Sequence variation in a minibinder against a bacterial polymer-forming cytoskeletal protein

The target is a bacterial polymer-forming cytoskeletal protein, or possibly one domain of it: MVKNNESKMIEEKDVDTVLAEDIDFSGTMKFKNSLMIKGKFDGKIDAEGHLILGPNSEVKATIRAGIVTNYGKIIGNVEAIKKLELLKGAELNGDIKTPDLIIESGCIFNGNCTMTSPQSQPSYHSNKNESDMQGFNKGK

The starting minibinder is: GIHVLFILENDGLEMDLDANMNREAFRRFVRQLAEKVERAEEGELEVFDEDEGEYVEKIKKRN

A model of the two together, with the target as the first chain:
């Protein structure tokens, strides 16, 4: 459970591994604890831990992590096994798969989100080009 | 460019990266990783300079 915004400022001193913003990285990473990306990264992240993306980060990647806290920009698909947070003007372009999604006001998300749930029922009611969009569309 | 292989076995931390950085950033980054390997019980750091075709750092630590 996330407290209100004052208690969720993640600082790099509390993160196990920090990738500095003045280096362009590409490749693959795995980790169990926590890792912060402050700059550019291109590639794949397959982790169990907490991925933090700093406000100046630009990450183009396929991401799988336990928790993803994004303050920066993501291009690519994100699977957050426990939770995905887009905070303070963050952007994400791509698809999301997560059981718990928080998007703070002012963030930008473009793509599809699948809320992972152990219980989903097939639609027996209608097969009209079914994509479940009517039931899924929560745009208000 | 620079190729980095970094493994801390007990931490489940693995990085297989290519990096593009200036000389000062490179030295800071490599020093930080080398210090982590030296403090770990098991780990590996290999930094290969692809332009010169040689290792800049190669550390393997195990118990």
């Amino acid at each position: 459970m996330v407290k209100n915004n004052e208690s969720k400022m993640i600082e790099e001193k509390d993160v196990d591994t920090v990738l500095a913003e003045d280096i362009d990285f590409s490749g693959t990473m795995k980790f169990k604890n926590s890792l912060m990306i402050k700059g550019k990264f291109d590639g794949k992240i397959d982790a169990e831990g907490h991925l933090i993306l700093g406000p100046n980060s630009e990450v183009k990647a396929t991401i799988r992590a336990g928790i993803v806290t994004n303050y920066g920009k993501i291009i690519g698909n994100v699977e957050a096994i426990k939770k995905l947070e887009l905070l303070k003007g963050a952007e994400l372009n791509g698809d999301i798969k997560t059981p718990d999604l928080i998007i703070e006001s002012g963030c930008i998300f473009n793509g599809n989100c699948t809320m992972t749930s152990p219980q989903s029922q097939p639609s027996y009611h209608s097969n009209k080009n079914e994509s479940d969009m009517q039931g899924f569309n929560k745009g208000k | 460019g620079i190729h980095v292989l970094f493994i801390l076995e007990n931490d489940g931390l693995e990085m297989d990266l290519d990096a593009n950085m200036n000389r000062e950033a490179f030295r800071r980054f490599v020093r930080q990783l080398a210090e982590k390997v030296e403090r770990a019980e098991e780990g590996e750091l290999e930094v290969f300079d692809e332009d010169e075709g040689e290792y800049v750092e190669k550390i393997k630590k195990r118990n």

All structures and effects on binding described here are computed estimates, and none has been tested by experiment.

The first step changes leucine 13 to methionine and aspartate 16 to glutamine in the binder's second strand. Leu13 grazes target Thr17, Lys30, Phe31 and Leu35, while binder Asp16 shares a backbone hydrogen bond with target Thr28. The prediction is reduced binding, so the starting design remains the parent, the best design so far and the basis for the next step. Met13 rests against target Thr17 and Phe31, and Gln16 keeps the backbone bond, so the contacts do not explain the loss.

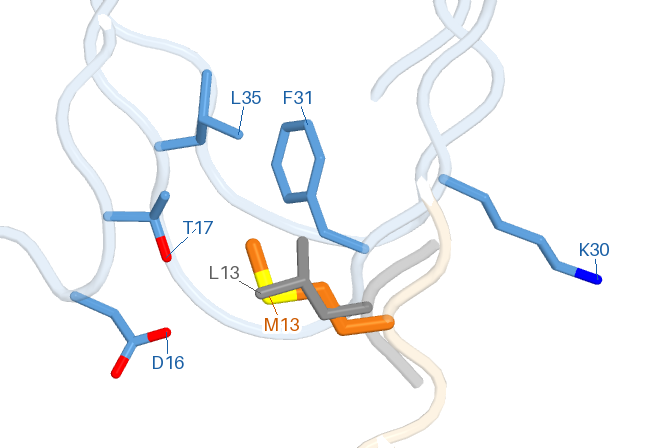
Leucine 13 to methionine beside target Thr17 and Phe31, with the old side chain gray, the new one orange and target residues blue. The close-ups each come from a single predicted structure, whose polar contacts are dashed; some don't hold up in repeat predictions, and the text doesn't count them.

The second step changes glutamine 32 to methionine and alanine 34 to lysine in the binder's first helix, where neither residue has a lasting target contact. Relative to the parent, the variant is predicted to be a far better binder, and both mutations are carried forward. Met32 brushes target Val18, while Lys34 stays clear of the target. A small hydrophobic contact or a more stable helix may contribute, but neither mutation can be credited alone.

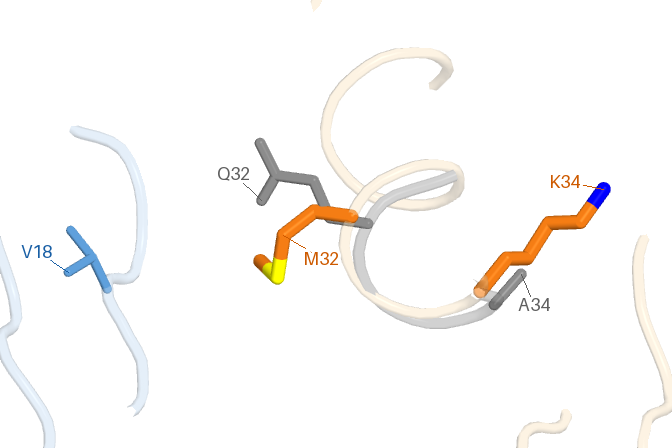
Glutamine 32 to methionine and alanine 34 to lysine, with target Val18.

The third step changes methionine 32 to aspartate, replacing the side chain that brushes target Val18. If this mutation is made, binding is expected to be poorer, and Met32 stays. Asp32 holds no contact with the target, which suggests that a nonpolar side chain suits the neighborhood of the valine better than a short, charged one.

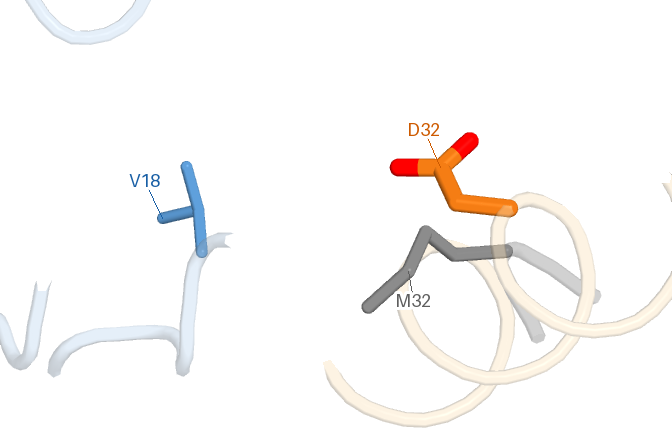
Methionine 32 to aspartate near target Val18.

The fourth step changes valine 37 to leucine, at a helix position with no lasting target contact. The mutation is predicted to enhance binding and joins the parent. Leu37 also stays off the target, so the benefit is presumably indirect, perhaps through leucine's greater helix propensity or better packing within the binder.

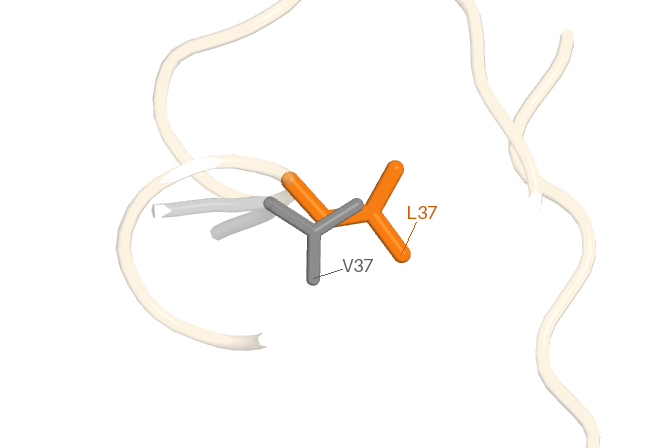
Valine 37 to leucine, with no target residue near enough to draw.

The fifth step changes leucine 13 to tyrosine, where the leucine lightly touches target Thr17, Lys30 and Phe31. Compared with the parent, this makes a poorer predicted binder and is set aside. Tyr13 hydrogen bonds to target Thr17 and lies against Phe31, and binder Met32 also reaches Thr17. The added contacts may not repay the cost of accommodating a large ring.

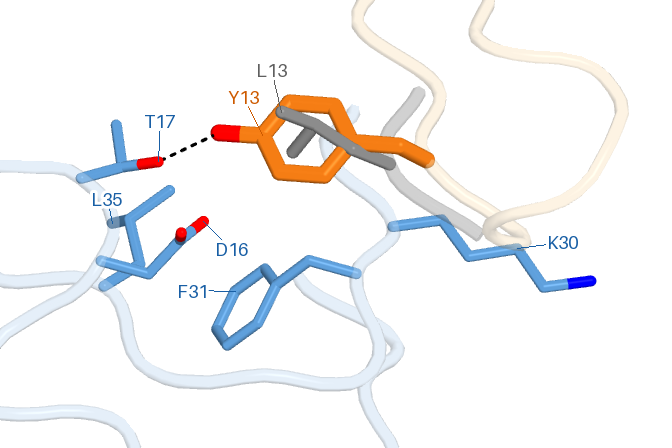
Leucine 13 to tyrosine among target Thr17, Lys30 and Phe31.

The sixth step changes leucine 13 to valine and aspartate 16 to tyrosine. The leucine grazes target Thr17, Lys30 and Phe31, and the aspartate pairs with the backbone of target Thr28. With both mutations, binding is expected to be far poorer, and the parent stands. Val13 no longer reaches Thr17, while Tyr16 keeps the backbone bond. Binder Lys36 loses its salt bridge to target Asp16 and its hydrogen bond to target Thr17, which may account for part of the drop.

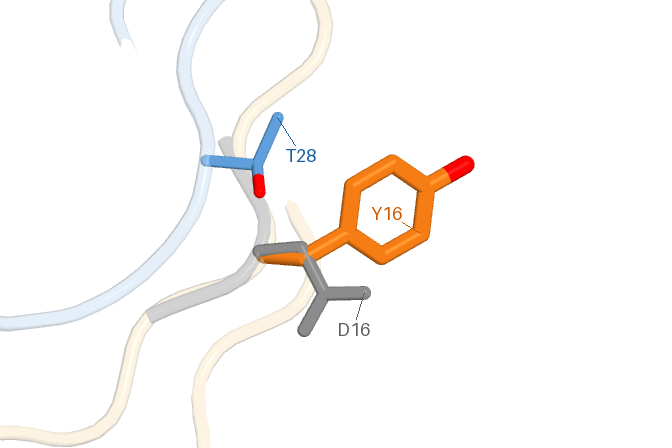
Binder aspartate 16 to tyrosine opposite target Thr28.

The seventh step changes leucine 13 to glutamate and leucine 17 to tyrosine. Leu13 touches the target only lightly, whereas Leu17, on the same strand, sits against target Phe25, Gly27 and Met29. The computed result is greatly reduced binding, and neither mutation is kept. The variant cannot be placed reliably on the target, so its contacts are unknown. A charge near target Phe31 or a bulky phenol on a nonpolar patch could each disturb the strand pairing.

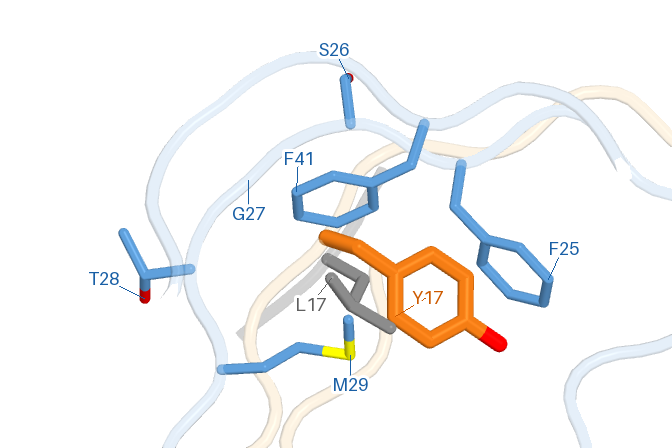
Leucine 17 to tyrosine near target Phe25, Gly27 and Met29, with the variant laid onto the parent's pose.

The eighth step changes alanine 19 to leucine and methionine 21 to histidine in the binder loop after that strand. Ala19 contacts target Phe25, and Met21 contacts target Ile23. Relative to the parent, the pair gives a poorer predicted binder and is dropped. Leu19 covers both target residues, and binder Asn22, Ala25 and Phe29 gain contacts, but His21 disengages. The polar histidine may suit this hydrophobic surface poorly, or the leucine may crowd the loop.

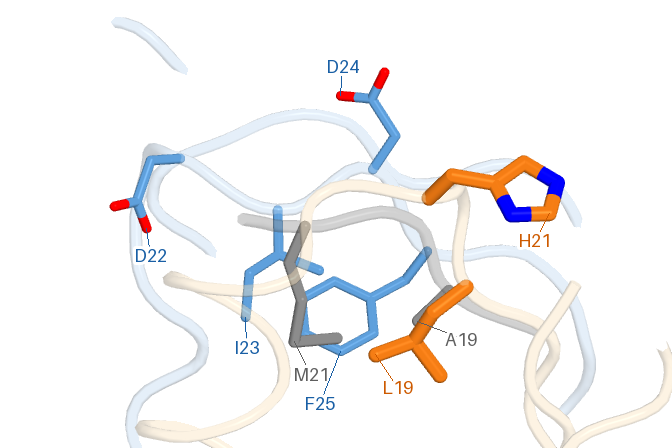
Alanine 19 to leucine and methionine 21 to histidine beside target Ile23 and Phe25.

The ninth step changes methionine 21 to serine and alanine 25 to glycine, shortening a loop residue and a helix residue that both lean on target Ile23. If these mutations are made, binding is expected to be comparable, and the parent is retained. Ser21 skims target Asp22 and Asp24, and binder Phe29 leaves Ile23. New hydrogen bonds, from the Gly25 backbone to target Asp22 and from binder Asn20 to the backbone of target Asp24, may offset the lost hydrophobic contact.

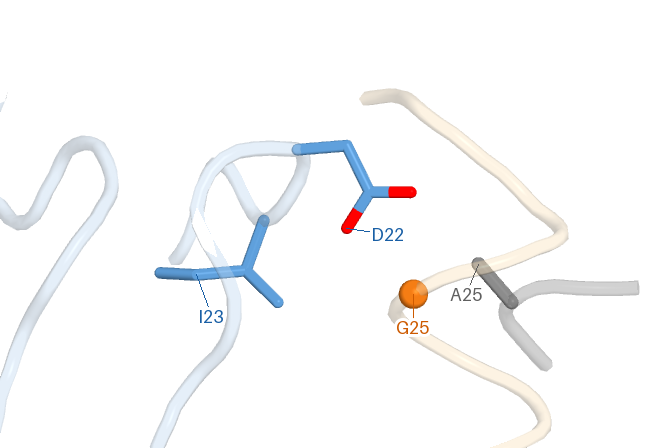
Alanine 25 to glycine beside target Asp22 and Ile23.

The tenth step changes leucine 13 to tryptophan, again at the loose contact with target Thr17, Lys30 and Phe31. The mutation is predicted to reduce binding, so leucine stays. Trp13 hydrogen bonds to target Asp16 and presses against Thr17, Phe31 and Leu35, while binder Leu17 and Met32 gain contacts. As with tyrosine, the contacts do not explain the result, although fitting so large a ring may strain the interface.

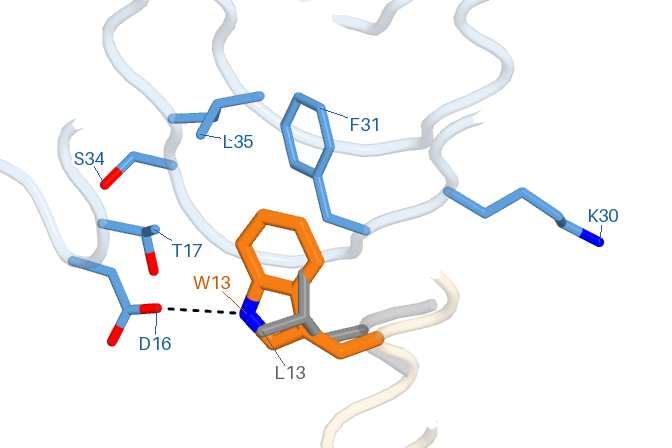
Leucine 13 to tryptophan among target Asp16, Thr17, Phe31 and Leu35.

The eleventh step changes leucine 17 to threonine and alanine 25 to leucine. Leu17 covers target Phe25, Gly27 and Met29, and Ala25 meets target Ile23. Against the parent, the variant is modeled as a far poorer binder and is discarded. Binder Thr17 touches target Phe25, Ser26 and Gly27 but not Met29, Leu25 shifts to target Asp22, and binder Lys36 loses its salt bridge. Less hydrophobic cover at position 17 is a plausible cause, though the larger residue at 25 may share responsibility.

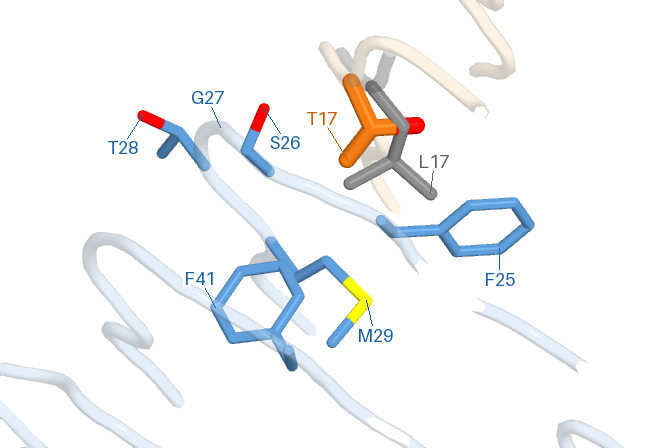
Leucine 17 to threonine near target Phe25, Ser26, Gly27 and Met29.

The twelfth step changes leucine 13 to tyrosine and methionine 21 to valine, altering the residues beside target Phe31 and Ile23, respectively. With both in place, binding is expected to be far poorer, and the parent is unchanged. Tyr13 repeats its earlier contacts, Val21 only grazes target Asp22 and Asp24, and binder Phe29 also loses Ile23. Because tyrosine alone costs less, valine appears to add to the penalty in this background, perhaps because its branched side chain fits the loop poorly.

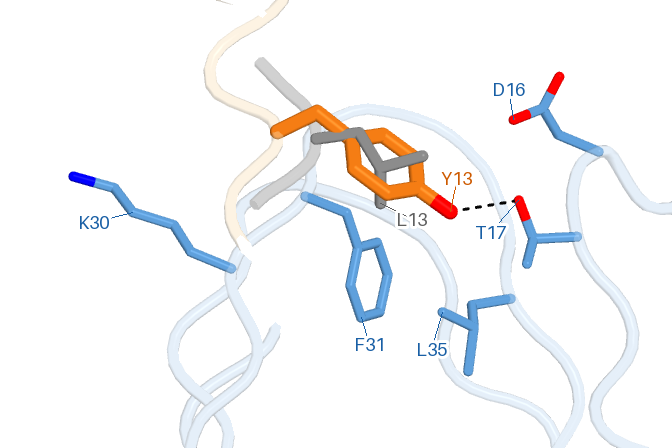
Leucine 13 to tyrosine beside target Thr17, Phe31 and Leu35.

The thirteenth step changes methionine 21 to leucine, at the same contact with target Ile23. The prediction is essentially no change in binding, and Met21 is kept. Leu21 holds target Ile23 and adds Asp24 and Phe25, while binder Ala25 moves from Ile23 to target Asp22. A hydrophobic residue of similar size seems to serve equally well.

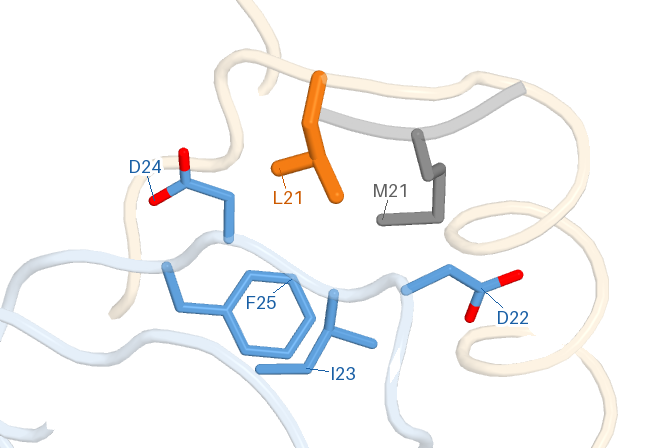
Methionine 21 to leucine beside target Ile23, Asp24 and Phe25.

The fourteenth step changes lysine 36 to serine in the binder helix. Lys36 forms a salt bridge with target Asp16, hydrogen bonds to its backbone, and both touches and hydrogen bonds to target Thr17. Relative to the parent, the mutation makes a far poorer predicted binder and is rejected. Ser36 keeps none of these interactions, presumably because they require the length and positive charge of lysine.

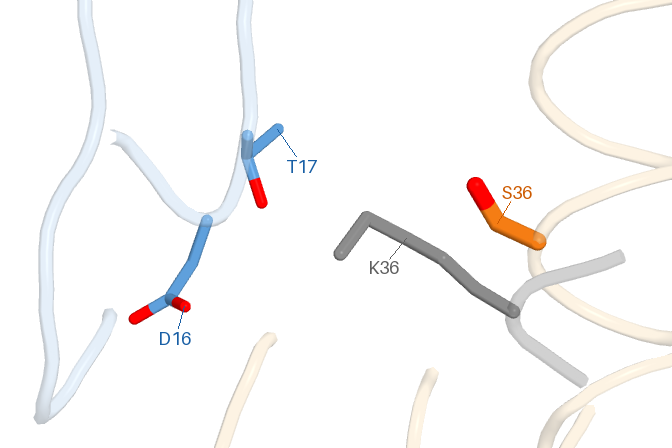
Lysine 36 to serine near target Asp16 and Thr17.

The fifteenth step changes arginine 28 to proline and phenylalanine 29 to tryptophan in the same helix. Arg28 forms a salt bridge with target Asp22, and Phe29 rests on target Ile23 and Phe25. If both are made, binding is expected to be poorer, so neither is retained. Trp29 extends to target Leu19 and Ala20 as well, but Pro28 loses the salt bridge. That loss and proline's tendency to break helices may be responsible, although tryptophan is not tested alone.

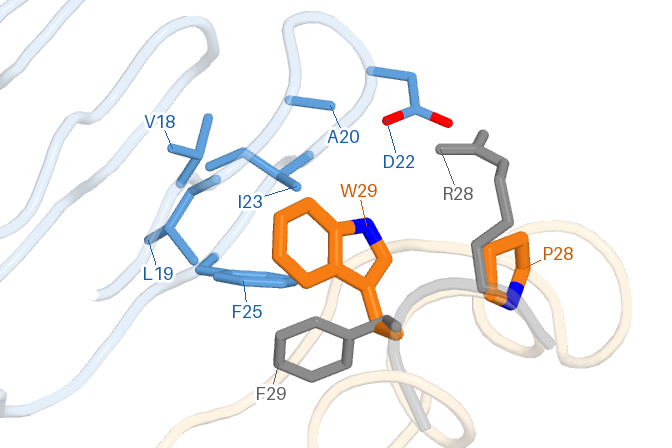
Arginine 28 to proline and phenylalanine 29 to tryptophan, with target Leu19, Asp22, Ile23 and Phe25.

The sixteenth step changes glutamate 9 to proline and alanine 19 to proline in the loops flanking the binder's second strand. Glu9 has no lasting target contact, and Ala19 meets target Phe25. The pair is predicted to enhance binding and enters the parent. Neither proline engages the target, but binder Asn10 and Asp11 now reach target Asn33. Asp11 also approaches the like charge of target Asp16, binder Leu17 loses target Gly27 and Met29, and binder Glu14 no longer lies against target Lys30. With contacts so mixed, the gain may come from stiffer loops holding the strand in place.

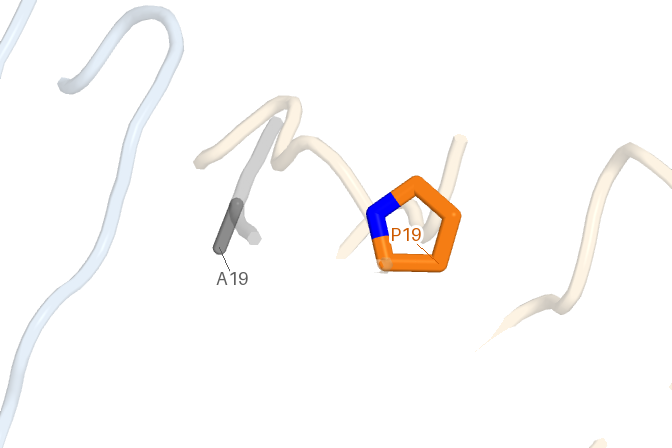
Alanine 19 to proline, with the old binder laid onto the new pose and no target residue near enough to draw.

The seventeenth step changes leucine 13 to lysine and leucine 17 to tyrosine, where the leucines now contact target Met29 and Phe25, respectively. Compared with the parent, the variant is predicted to be a far poorer binder and is not kept. No dependable binding arrangement emerges. Tyr17 is common to both variants that behave this way, but each also puts a charge at position 13, so the cause remains unresolved.

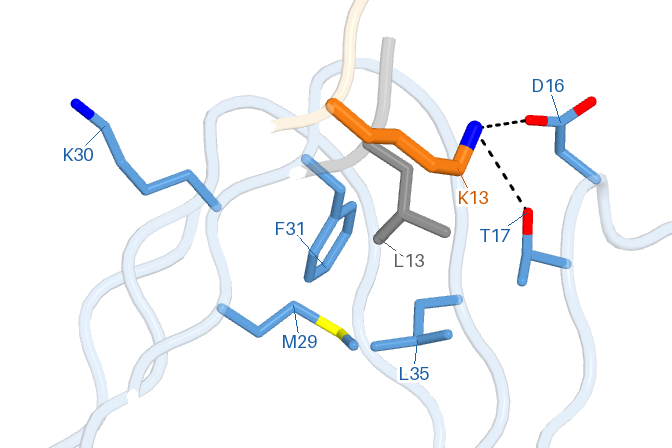
Leucine 13 to lysine near target Met29, Lys30 and Phe31.

The best design carries Pro9, Pro19, Met32, Lys34 and Leu37, and is predicted to bind far better than the start, with a confidently modeled interface: GIHVLFILPNDGLEMDLDPNMNREAFRRFVRMLKEKLERAEEGELEVFDEDEGEYVEKIKKRN

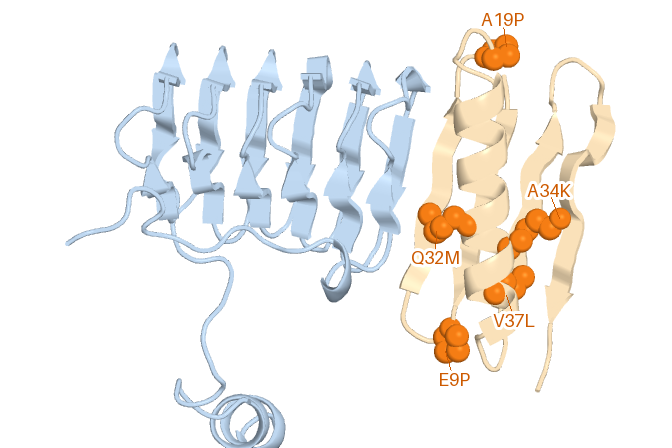
The whole final complex, with the target pale blue, the binder pale orange and side chains that differ from the start as orange spheres.

The predictions favor a binder that pairs a strand with the target's, through backbone hydrogen bonds from binder Gly12, Glu14, Asp16 and Asp18 to target Lys32, Lys30, Thr28 and Ser26. Hydrophobic side chains at binder Met15, Leu17, Met21, Phe26 and Phe29 surround target Phe25, and position 21 accepts leucine as readily as methionine. Long, positively charged side chains meet the target's aspartates: binder Lys36 at target Asp16 has the clearest support, and binder Arg28 at target Asp22 probably helps. The predictions also favor methionine over aspartate at binder position 32, leucine over valine at 37, and prolines at 9 and 19 taken together.

They disfavor serine in place of Lys36 and aromatic residues at binder position 13, where no variant tried matches leucine even when it adds contacts. On the less certain evidence of paired mutations, they also disfavor tyrosine or threonine at binder position 17, valine at 21 and proline within the helix.